# Design review: a nanobody against a hemerythrin-like protein

## The starting design

The target is a hemerythrin-like domain-containing protein from Hyphomicrobiales, possibly a single domain of it. The binder is a 120-residue nanobody. All structures and binding effects here, however plausible, are computed predictions rather than measurements.

Target sequence: MELEQIISTMRSNFATQLILCEELEAIADSLPGDVDTQKCLQAARMIYPAIKRAHDFEENKVFPLLSTNMGSYYGDAQPPLASSLERLRYEHWEDESYAEELSDALAGRITDVANAETIGYMLRGFFEGLRRHIAFETEFILPLLVRRLEAEN

Starting nanobody: QVQLQESGGGLVQAGGSLRLSCAASGSSVTLYNAGWYRQAPGKEREQVAGIYRNDITDYADSVKGRFTISRDNDTVYLQMNSLKPEDTAVYYCAANVDEDSLFFTGMDYWGQGTQVTVSS

Co-folded model of the target and the binder:
């Protein structure tokens, strides 16, 4: 897979996950009295596949480039980058686990007021955490790939 | 106007396979969000598979591991393996053609359906 295609796919995955965050925020804002239970059931089916696809792409295509090829390109920058990539892998695992718990909650009795409050907090914790994760990758990871593409052209 | 047309339905023995196709007719369009739904007699229509932005997919628990949804620009497919008599239903394709469609938006266009009958 060429570097241009990797960058393009990474940007597309960010956009998709940010749209997901907007949809989850709308669900959280609709609780408890205006909730669309069909949207909740669809969200319950979609959250994990959406983030898993993005995480697998990064772990299989992006991170290996950065730990092998970019380290050679940047000299001794590798220890801070390697530690950042290990942290990002851990965050992927955390968010996938959270997505599974959130999906179970969304598929349950969301119209129960006590459940709706809990689900609202779970939704906000999830999409705010995902936004921060994507912001870090946009600011720190994506520019490394862009700079390499510019150096190769 | 976009119209969706299913094909590939029919009669098959239990354990067999069918591949459904759903094509848009009229102008050339992209099916950004698409899904397969089924309705058995006396039952409510249920979504069995969906395909969304970046080819993100979902499946009903009853078909996971047996059914696979896929697409190209104007055609959506459902590969159905290890078919069971419980899978007997009319299968409908549904889709959105607007690239700004959200994950949780209802479907704009629906096909007329194709019968799938799985015999013992």
């Amino acid at each position: 897979m060429e570097l241009e295609q990797i960058i393009s796919t990474m940007r597309s995955n960010f956009a998709t996950q940010l749209i997901l965050c907007e949809e989850l925020e709308a669900i959280a804002d609709s609780l408890p009295g205006d909730v669309d239970t069909q949207k909740c059931l669809q969200a319950a089916r979609m959250i994990y596949p959406a983030i898993k696809r993005a995480h697998d792409f990064e772990e299989n295509k992006v991170f290996p480039l950065l730990s092998t090829n970019m380290g050679s390109y940047y000299g001794d920058a590798q220890p801070p980058l390697a530690s950042s990539l290990e942290r990002l892998r851990y965050e992927h695992w955390e968010d996938e686990s959270y997505a599974e718990e959130l999906s179970d909650a969304l598929a349950g009795r969301i119209t129960d007021v006590a459940n709706a409050e809990t689900i609202g907090y779970m939704l906000r914790g999830f999409f705010e955490g995902l936004r921060r994760h994507i912001a870090f990758e946009t600011e720190f990871i994506l520019p490394l790939l862009v700079r390499r593409l510019e150096a190769e052209n | 106007q976009v119209q969706l047309q299913e094909s590939g339905g029919g009669l098959v023995q239990a354990g067999g396979s069918l591949r459904l196709s759903c094509a848009a007719s009229g102008s050339s369009v992209t099916l950004y969000n698409a899904g397969w739904y089924r309705q058995a007699p006396g039952k409510e229509r249920e979504q069995v598979a969906g395909i969304y932005r970046n080819d993100i997919t979902d499946y009903a628990d009853s078909v996971k591991g047996r059914f696979t949804i896929s697409r190209d620009n104007d055609t959506v497919y459902l590969q159905m393996n290890s078919l069971k008599p419980e899978d007997t239903a009319v299968y409908y394709c549904a889709a959105n053609v607007d690239e700004d469609s959200l994950f949780f938006t209802g479907m704009d266009y629906w096909g007329q359906g194709t019968q799938v009958t799985v015999s013992s």

Residues are numbered sequentially along each chain, with no antibody numbering scheme.

The nanobody sits against a helical face of the target. In CDR2, its Tyr52 hydrogen-bonds to target Gln42 and rests on Met46, while its Arg53 lies against target Ile19. Binder Asn54 hydrogen-bonds to the target's Ser12, Asn13, Thr16 and Arg53. Binder Ile56 covers target Pro49, Ala50 and Arg53, and binder Asp58 forms a salt bridge with target Arg45 beside Met46.

In CDR3, Leu102 touches target Glu23, and Phe103 meets target Thr16, Leu20 and Met46. Binder Phe104 spreads across the target's Glu23, Ile27, Lys39, Gln42, Ala43 and Met46.

## Asn54 to Arg and Asp55 to Glu

This variant changes Asn54 to Arg and Asp55 to Glu on the binder, and predicted affinity falls relative to the starting design. No reliable docking arrangement emerges. Asn54 has a compact amide suited to hydrogen bonding around target Ser12, Asn13 and Thr16, whereas Asp55 only grazes target Arg53. A long, positive arginine may fit poorly there, though the two mutations cannot be judged separately.

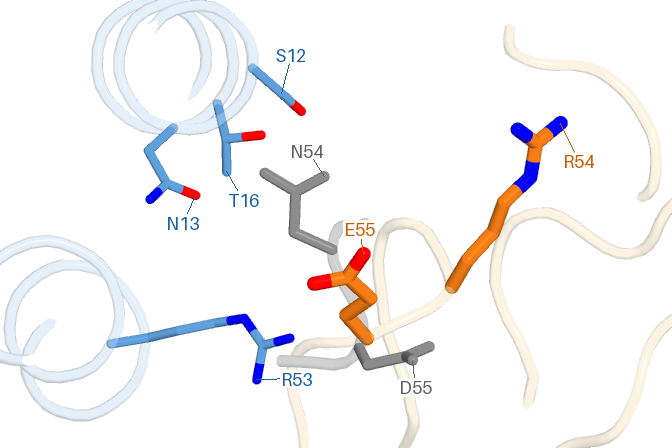
Asn54 to Arg and Asp55 to Glu, laid onto the earlier design's pose near target Ser12, Asn13, Thr16 and Arg53, with old side chains gray, new ones orange and target residues blue. In every panel, a dashed line is a polar contact in that particular model; the text counts only contacts that most of the models share.

## Arg53 to Ser and Phe104 to Arg

Against the target, the variant with binder Arg53 to Ser and Phe104 to Arg is predicted to perform worse than the starting design. Its placement is also uncertain. Serine probably cannot reach target Ile19 as arginine does, and the new Arg104 puts a positive charge where a ring covers target Ile27, Ala43 and Met46, near Lys39. Either change could be responsible.

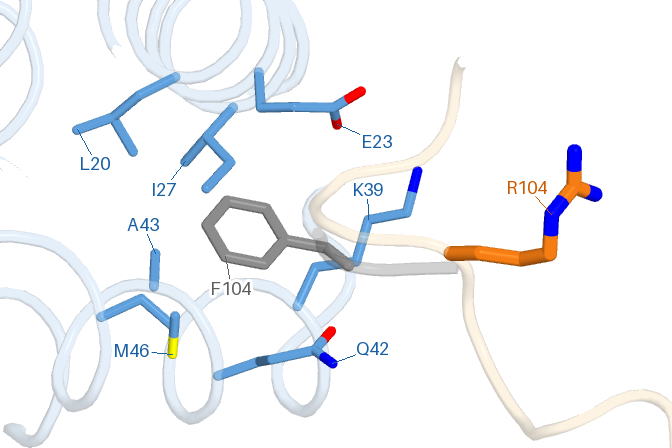
Phe104 to Arg, with target Leu20, Glu23, Ile27, Lys39, Gln42, Ala43 and Met46.

## Phe103 to Leu

With binder Phe103 changed to Leu, predicted recognition of the target is about equal to that of the starting design. Leucine keeps the contacts with target Leu20 and Met46, trades Thr16 for Ile19, and adds a backbone hydrogen bond to Glu23. An aliphatic side chain apparently serves this greasy patch as well as a ring does. The design keeps Phe103.

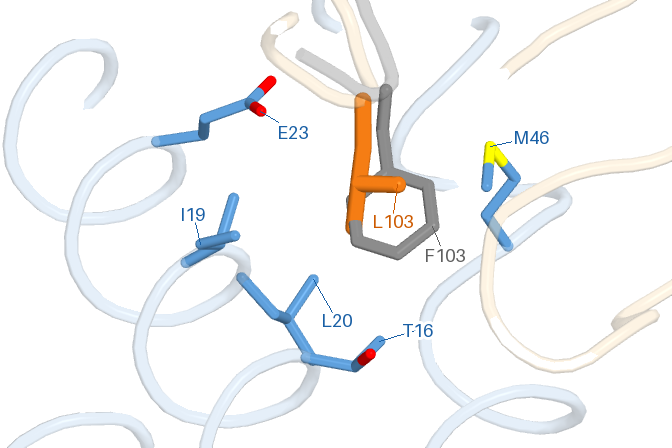
Phe103 to Leu, with target Thr16, Ile19, Leu20, Glu23 and Met46.

## Tyr59 to Gln

Changing Tyr59 to Gln on the binder raises predicted affinity over the starting design. The tyrosine only brushes target Arg45, and the glutamine makes no lasting contact, so the local contacts do not explain the gain. CDR3 shifts, however: Phe103 gains target Leu24 and Lys39, Thr105 reaches Gln38, and Phe104 leaves Glu23, Ile27 and Lys39. The effect may be indirect. This variant becomes the best design so far.

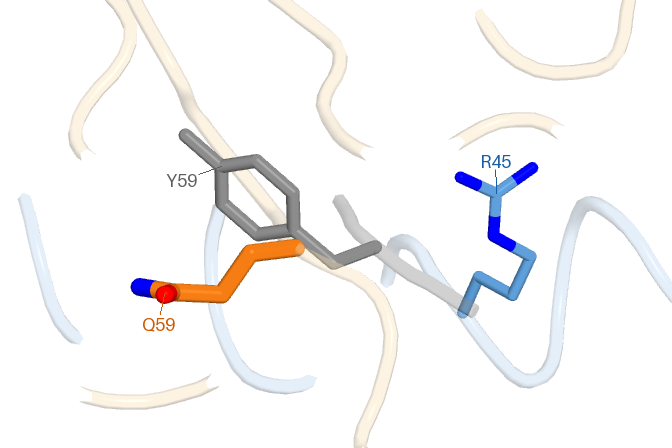
Tyr59 to Gln, with target Arg45.

## Tyr52 to Asp and Ser101 to Asp

The variant with binder Tyr52 to Asp and Ser101 to Asp is expected to perform far worse than the best design so far. It cannot be placed on the target with confidence. Asp52 removes the ring that covers target Met46, while Asp101 replaces a hydrogen-bond partner of target Glu23 with another acid. Both changes plausibly contribute.

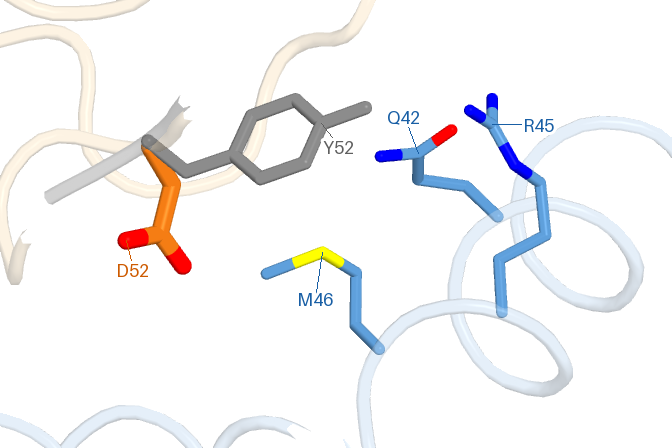
Tyr52 to Asp, laid onto the earlier design's pose, with target Gln42, Arg45 and Met46.

## Ser101 to Asp

With only Ser101 changed to Asp, modelled recognition is poorer than in the best design so far. The serine's hydrogen bond to target Glu23 gives way to two neighbouring negative charges, which likely repel, and binder Thr105 loses target Gln38. The drop is smaller than with Asp52 also present, suggesting that replacing Tyr52 carries its own cost.

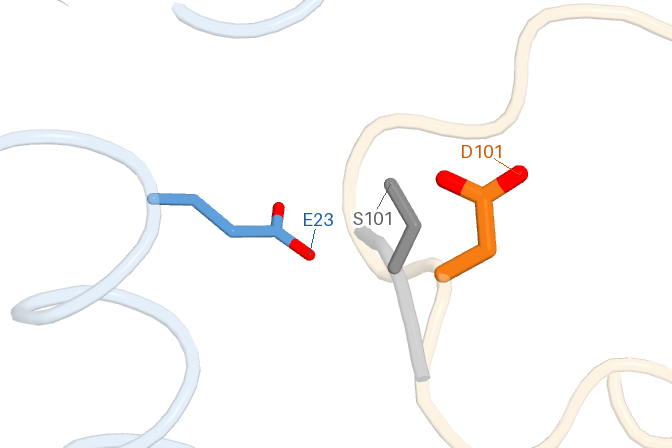
Ser101 to Asp, with target Glu23.

## Asp58 to Ile

Changing Asp58 to Ile on the binder greatly increases predicted affinity relative to the best design so far. The salt bridge to target Arg45 disappears, and isoleucine lies against Arg45 and Met46. An exposed salt bridge often earns little because water competes for both charges, so covering methionine and arginine's hydrocarbon stem may be worth more.

The binder's framework residue Gln47 also gains a backbone hydrogen bond with target Arg45. In CDR3, Ser101 loses its bond to target Glu23, Leu102 moves from Thr16 and Leu20 to Glu23, and Phe103 picks up Thr16. Ile58 is carried forward alongside Gln59.

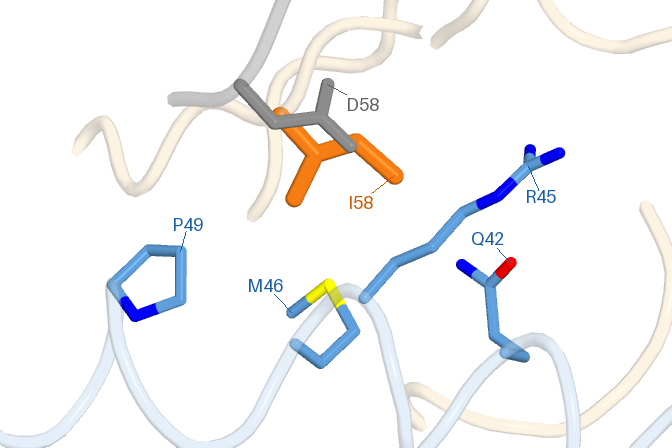
Asp58 to Ile, with target Gln42, Arg45, Met46 and Pro49.

## Asn54 to Gly

The binder's Asn54 to Gly variant is predicted to perform on par with the best design so far. The hydrogen bonds to target Ser12, Asn13 and Thr16 vanish, leaving the backbone bond to target Arg53. They may contribute little beyond the bonds to water they replace. If Arg54 caused the earlier decline, its bulk or charge is thus a likelier reason than the missing amide. Asn54 stays.

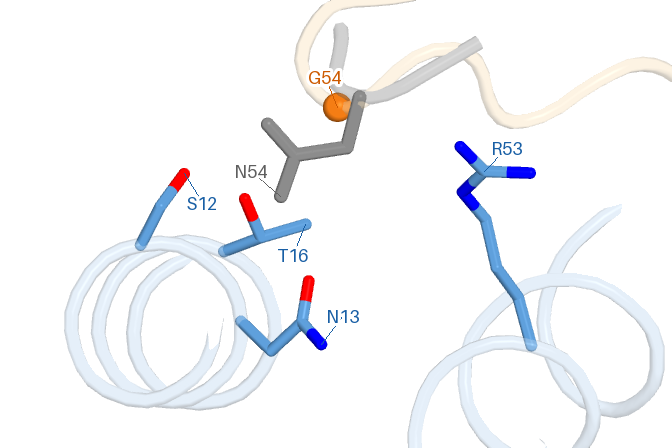
Asn54 to Gly, with target Ser12, Asn13, Thr16 and Arg53.

## Asp55 to Arg

With binder Asp55 changed to Arg, predicted recognition is far poorer than in the best design so far. No dependable complex is found. Although the aspartate hardly touches target Arg53, reversing its charge may create repulsion there. It could also disturb the shape of CDR2.

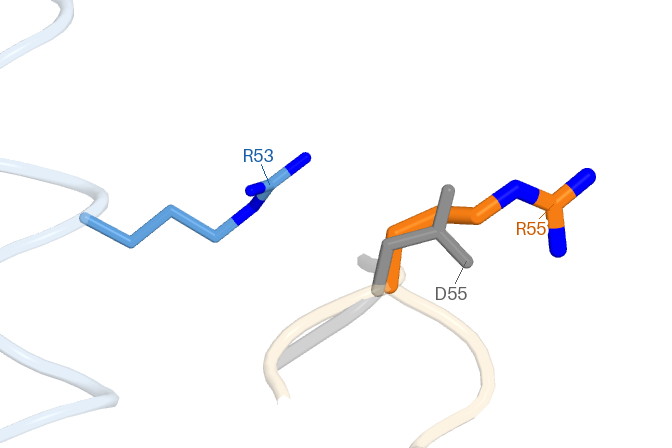
Asp55 to Arg, laid onto the earlier design's pose, with target Arg53.

## Phe103 to Glu and Phe104 to Met

Changing Phe103 to Glu and Phe104 to Met on the binder sharply lowers predicted affinity relative to the best design so far. The binding mode becomes uncertain. Together, the rings cover a largely nonpolar surface that includes target Ile19, Leu20, Leu24, Ile27 and Met46. Methionine remains hydrophobic, but glutamate brings a charge onto that surface, close to target Glu23. It is the likelier culprit, though neither mutation is tested alone.

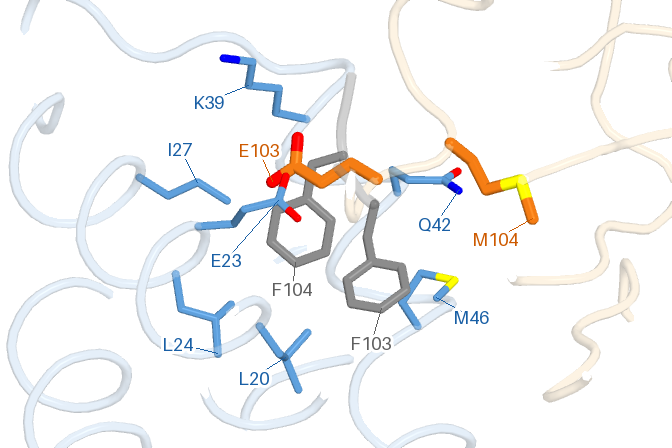
Phe103 to Glu and Phe104 to Met, laid onto the earlier design's pose, with target Leu20, Glu23, Leu24, Ile27, Lys39, Gln42 and Met46.

## Leu102 to Arg

The binder's Leu102 to Arg variant is expected to perform far worse than the best design so far. Leucine rests against target Glu23, so arginine might seem to offer a salt bridge, yet the variant finds no convincing position. The contacts leave the cause open, but the loop may need a nonpolar residue here to seat itself.

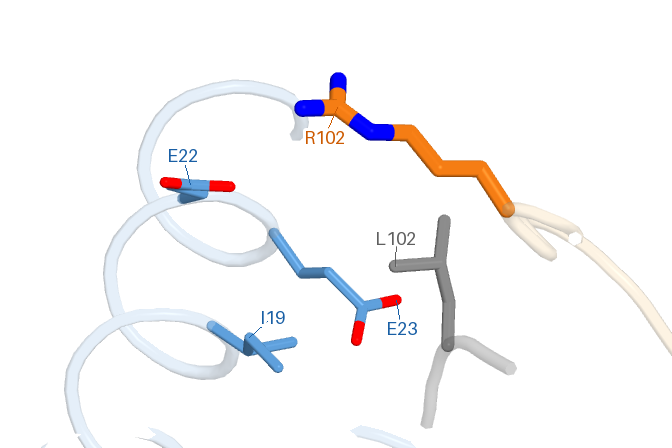
Leu102 to Arg, laid onto the earlier design's pose, with target Ile19, Glu22 and Glu23.

## Phe103 to Trp and Phe104 to Ile

With binder Phe103 changed to Trp and Phe104 to Ile, modelled recognition is far poorer than in the best design so far. Tryptophan keeps target Thr16 and Met46 and reaches Glu23 and Ala50, but loses Ile19 and Leu20. Isoleucine holds target Glu23, Lys39, Gln42 and Ala43 while giving up Leu20, Leu24, Ile27 and Met46. Binder Gln47 also loses its bond to target Arg45. The reduced hydrophobic coverage may explain the decline.

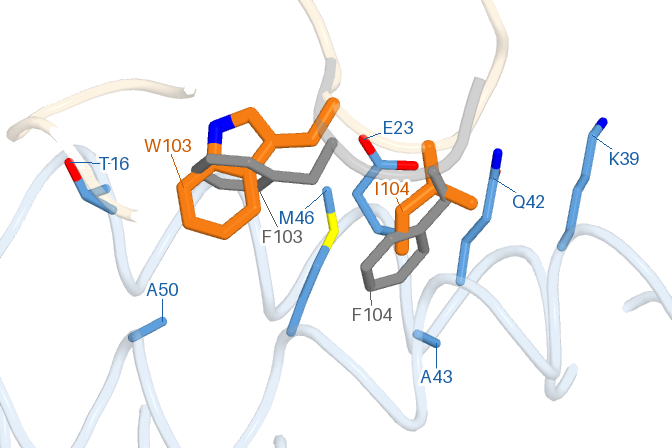
Phe103 to Trp and Phe104 to Ile, with target Thr16, Glu23, Lys39, Gln42, Ala43, Met46 and Ala50.

## Phe103 to Val and Phe104 to Ile

Changing Phe103 to Val and Phe104 to Ile on the binder increases predicted affinity over the best design so far. The loop shifts by about one residue. Val103 takes over part of Phe104's site, against target Glu23, Lys39, Gln42 and Ala43. Leu102 moves onto target Thr16 and Leu20, where Phe103 lay, and forms a backbone hydrogen bond with Glu23. Ile104 merely skims target Gln42, and binder Gln47 loses its backbone bond with target Arg45.

This variant differs from the preceding one only at position 103, so valine is strongly favored over tryptophan alongside Ile104, perhaps because its small size permits the shift. Both mutations are carried forward.

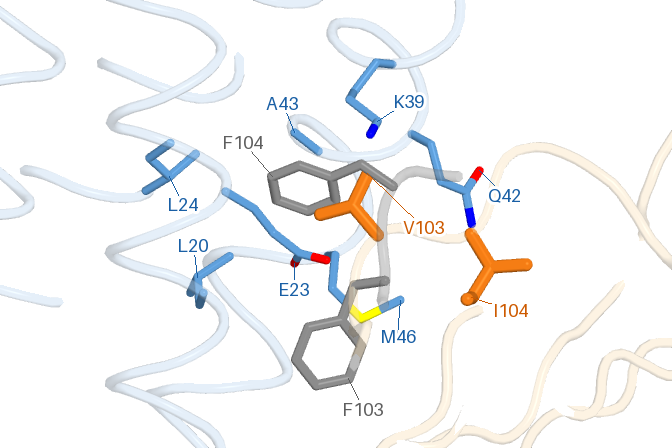
Phe103 to Val and Phe104 to Ile, with target Leu20, Glu23, Leu24, Lys39, Gln42, Ala43 and Met46.

## Ile58 to Asp

The variant returning binder Ile58 to Asp is predicted to perform worse than the best design so far. The salt bridge to target Arg45 returns in place of nonpolar contact with Arg45 and Met46. Binder Ile56 gains target Met46, while Asn54 loses hydrogen bonds to target Thr16 and the Ser12 backbone. The preference for isoleucine therefore holds with either version of CDR3.

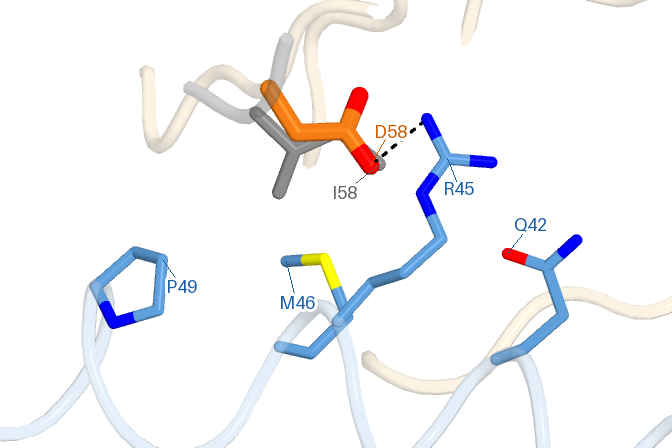
Ile58 to Asp, with target Gln42, Arg45, Met46 and Pro49.

## Ile56 to Leu

With binder Ile56 changed to Leu, predicted recognition is far poorer than in the best design so far. Leucine keeps target Pro49 and Ala50 and adds Met46 and Arg53. However, binder Arg53 loses its hydrogen bond to target Thr16, and binder Leu102 loses target Met46. Leucine's different branching may displace its neighbours, though the contacts hardly account for so large a drop.

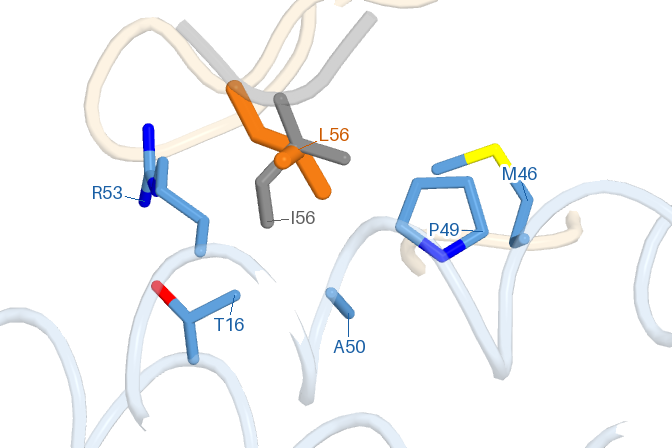
Ile56 to Leu, with target Thr16, Met46, Pro49, Ala50 and Arg53.

## The resulting design

The best design overall carries Asp58 to Ile, Tyr59 to Gln, Phe103 to Val and Phe104 to Ile. It is predicted to bind far better than the starting nanobody, with a confidently modelled interface.

Final nanobody: QVQLQESGGGLVQAGGSLRLSCAASGSSVTLYNAGWYRQAPGKEREQVAGIYRNDITIQADSVKGRFTISRDNDTVYLQMNSLKPEDTAVYYCAANVDEDSLVITGMDYWGQGTQVTVSS

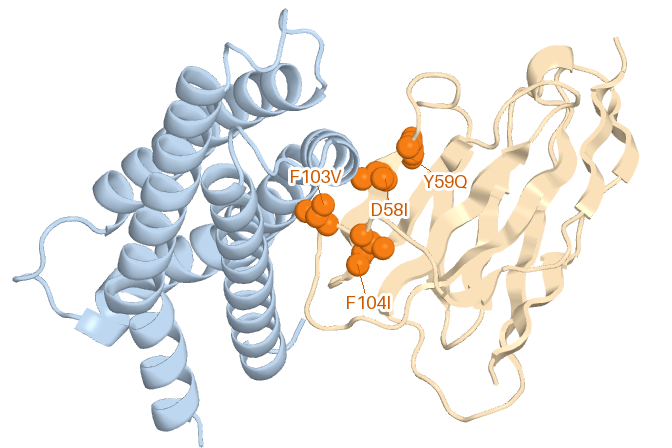
The whole final complex, with the target pale blue, the binder pale orange and side chains that differ from the start as orange spheres.

## What this target wants

The predictions favor well-fitted nonpolar side chains around target Met46. In CDR2, that means Tyr52 against target Gln42 and Met46, Ile56 over Pro49 and Ala50, and Ile58 against Arg45 and Met46. Binder Asn54 makes hydrogen bonds but tolerates glycine, and Gln59 is favored over tyrosine without steady target contact.

In CDR3, they favor Leu102 over target Thr16, Leu20 and Met46, and a small Val103 near Lys39, Gln42 and Ala43, paired with Ile104. Both Leu102 and Val103 engage target Glu23 through backbone hydrogen bonds.

On the binder, the predictions disfavor acids at 58 and 101, arginine at 55 and 102, and even leucine at 56. Asp52, Arg54, Glu103, Trp103 and Arg104 are also suspect, although each appears only with another mutation. On this surface, shape appears a better guide than a nearby opposite charge or a longer list of contacts.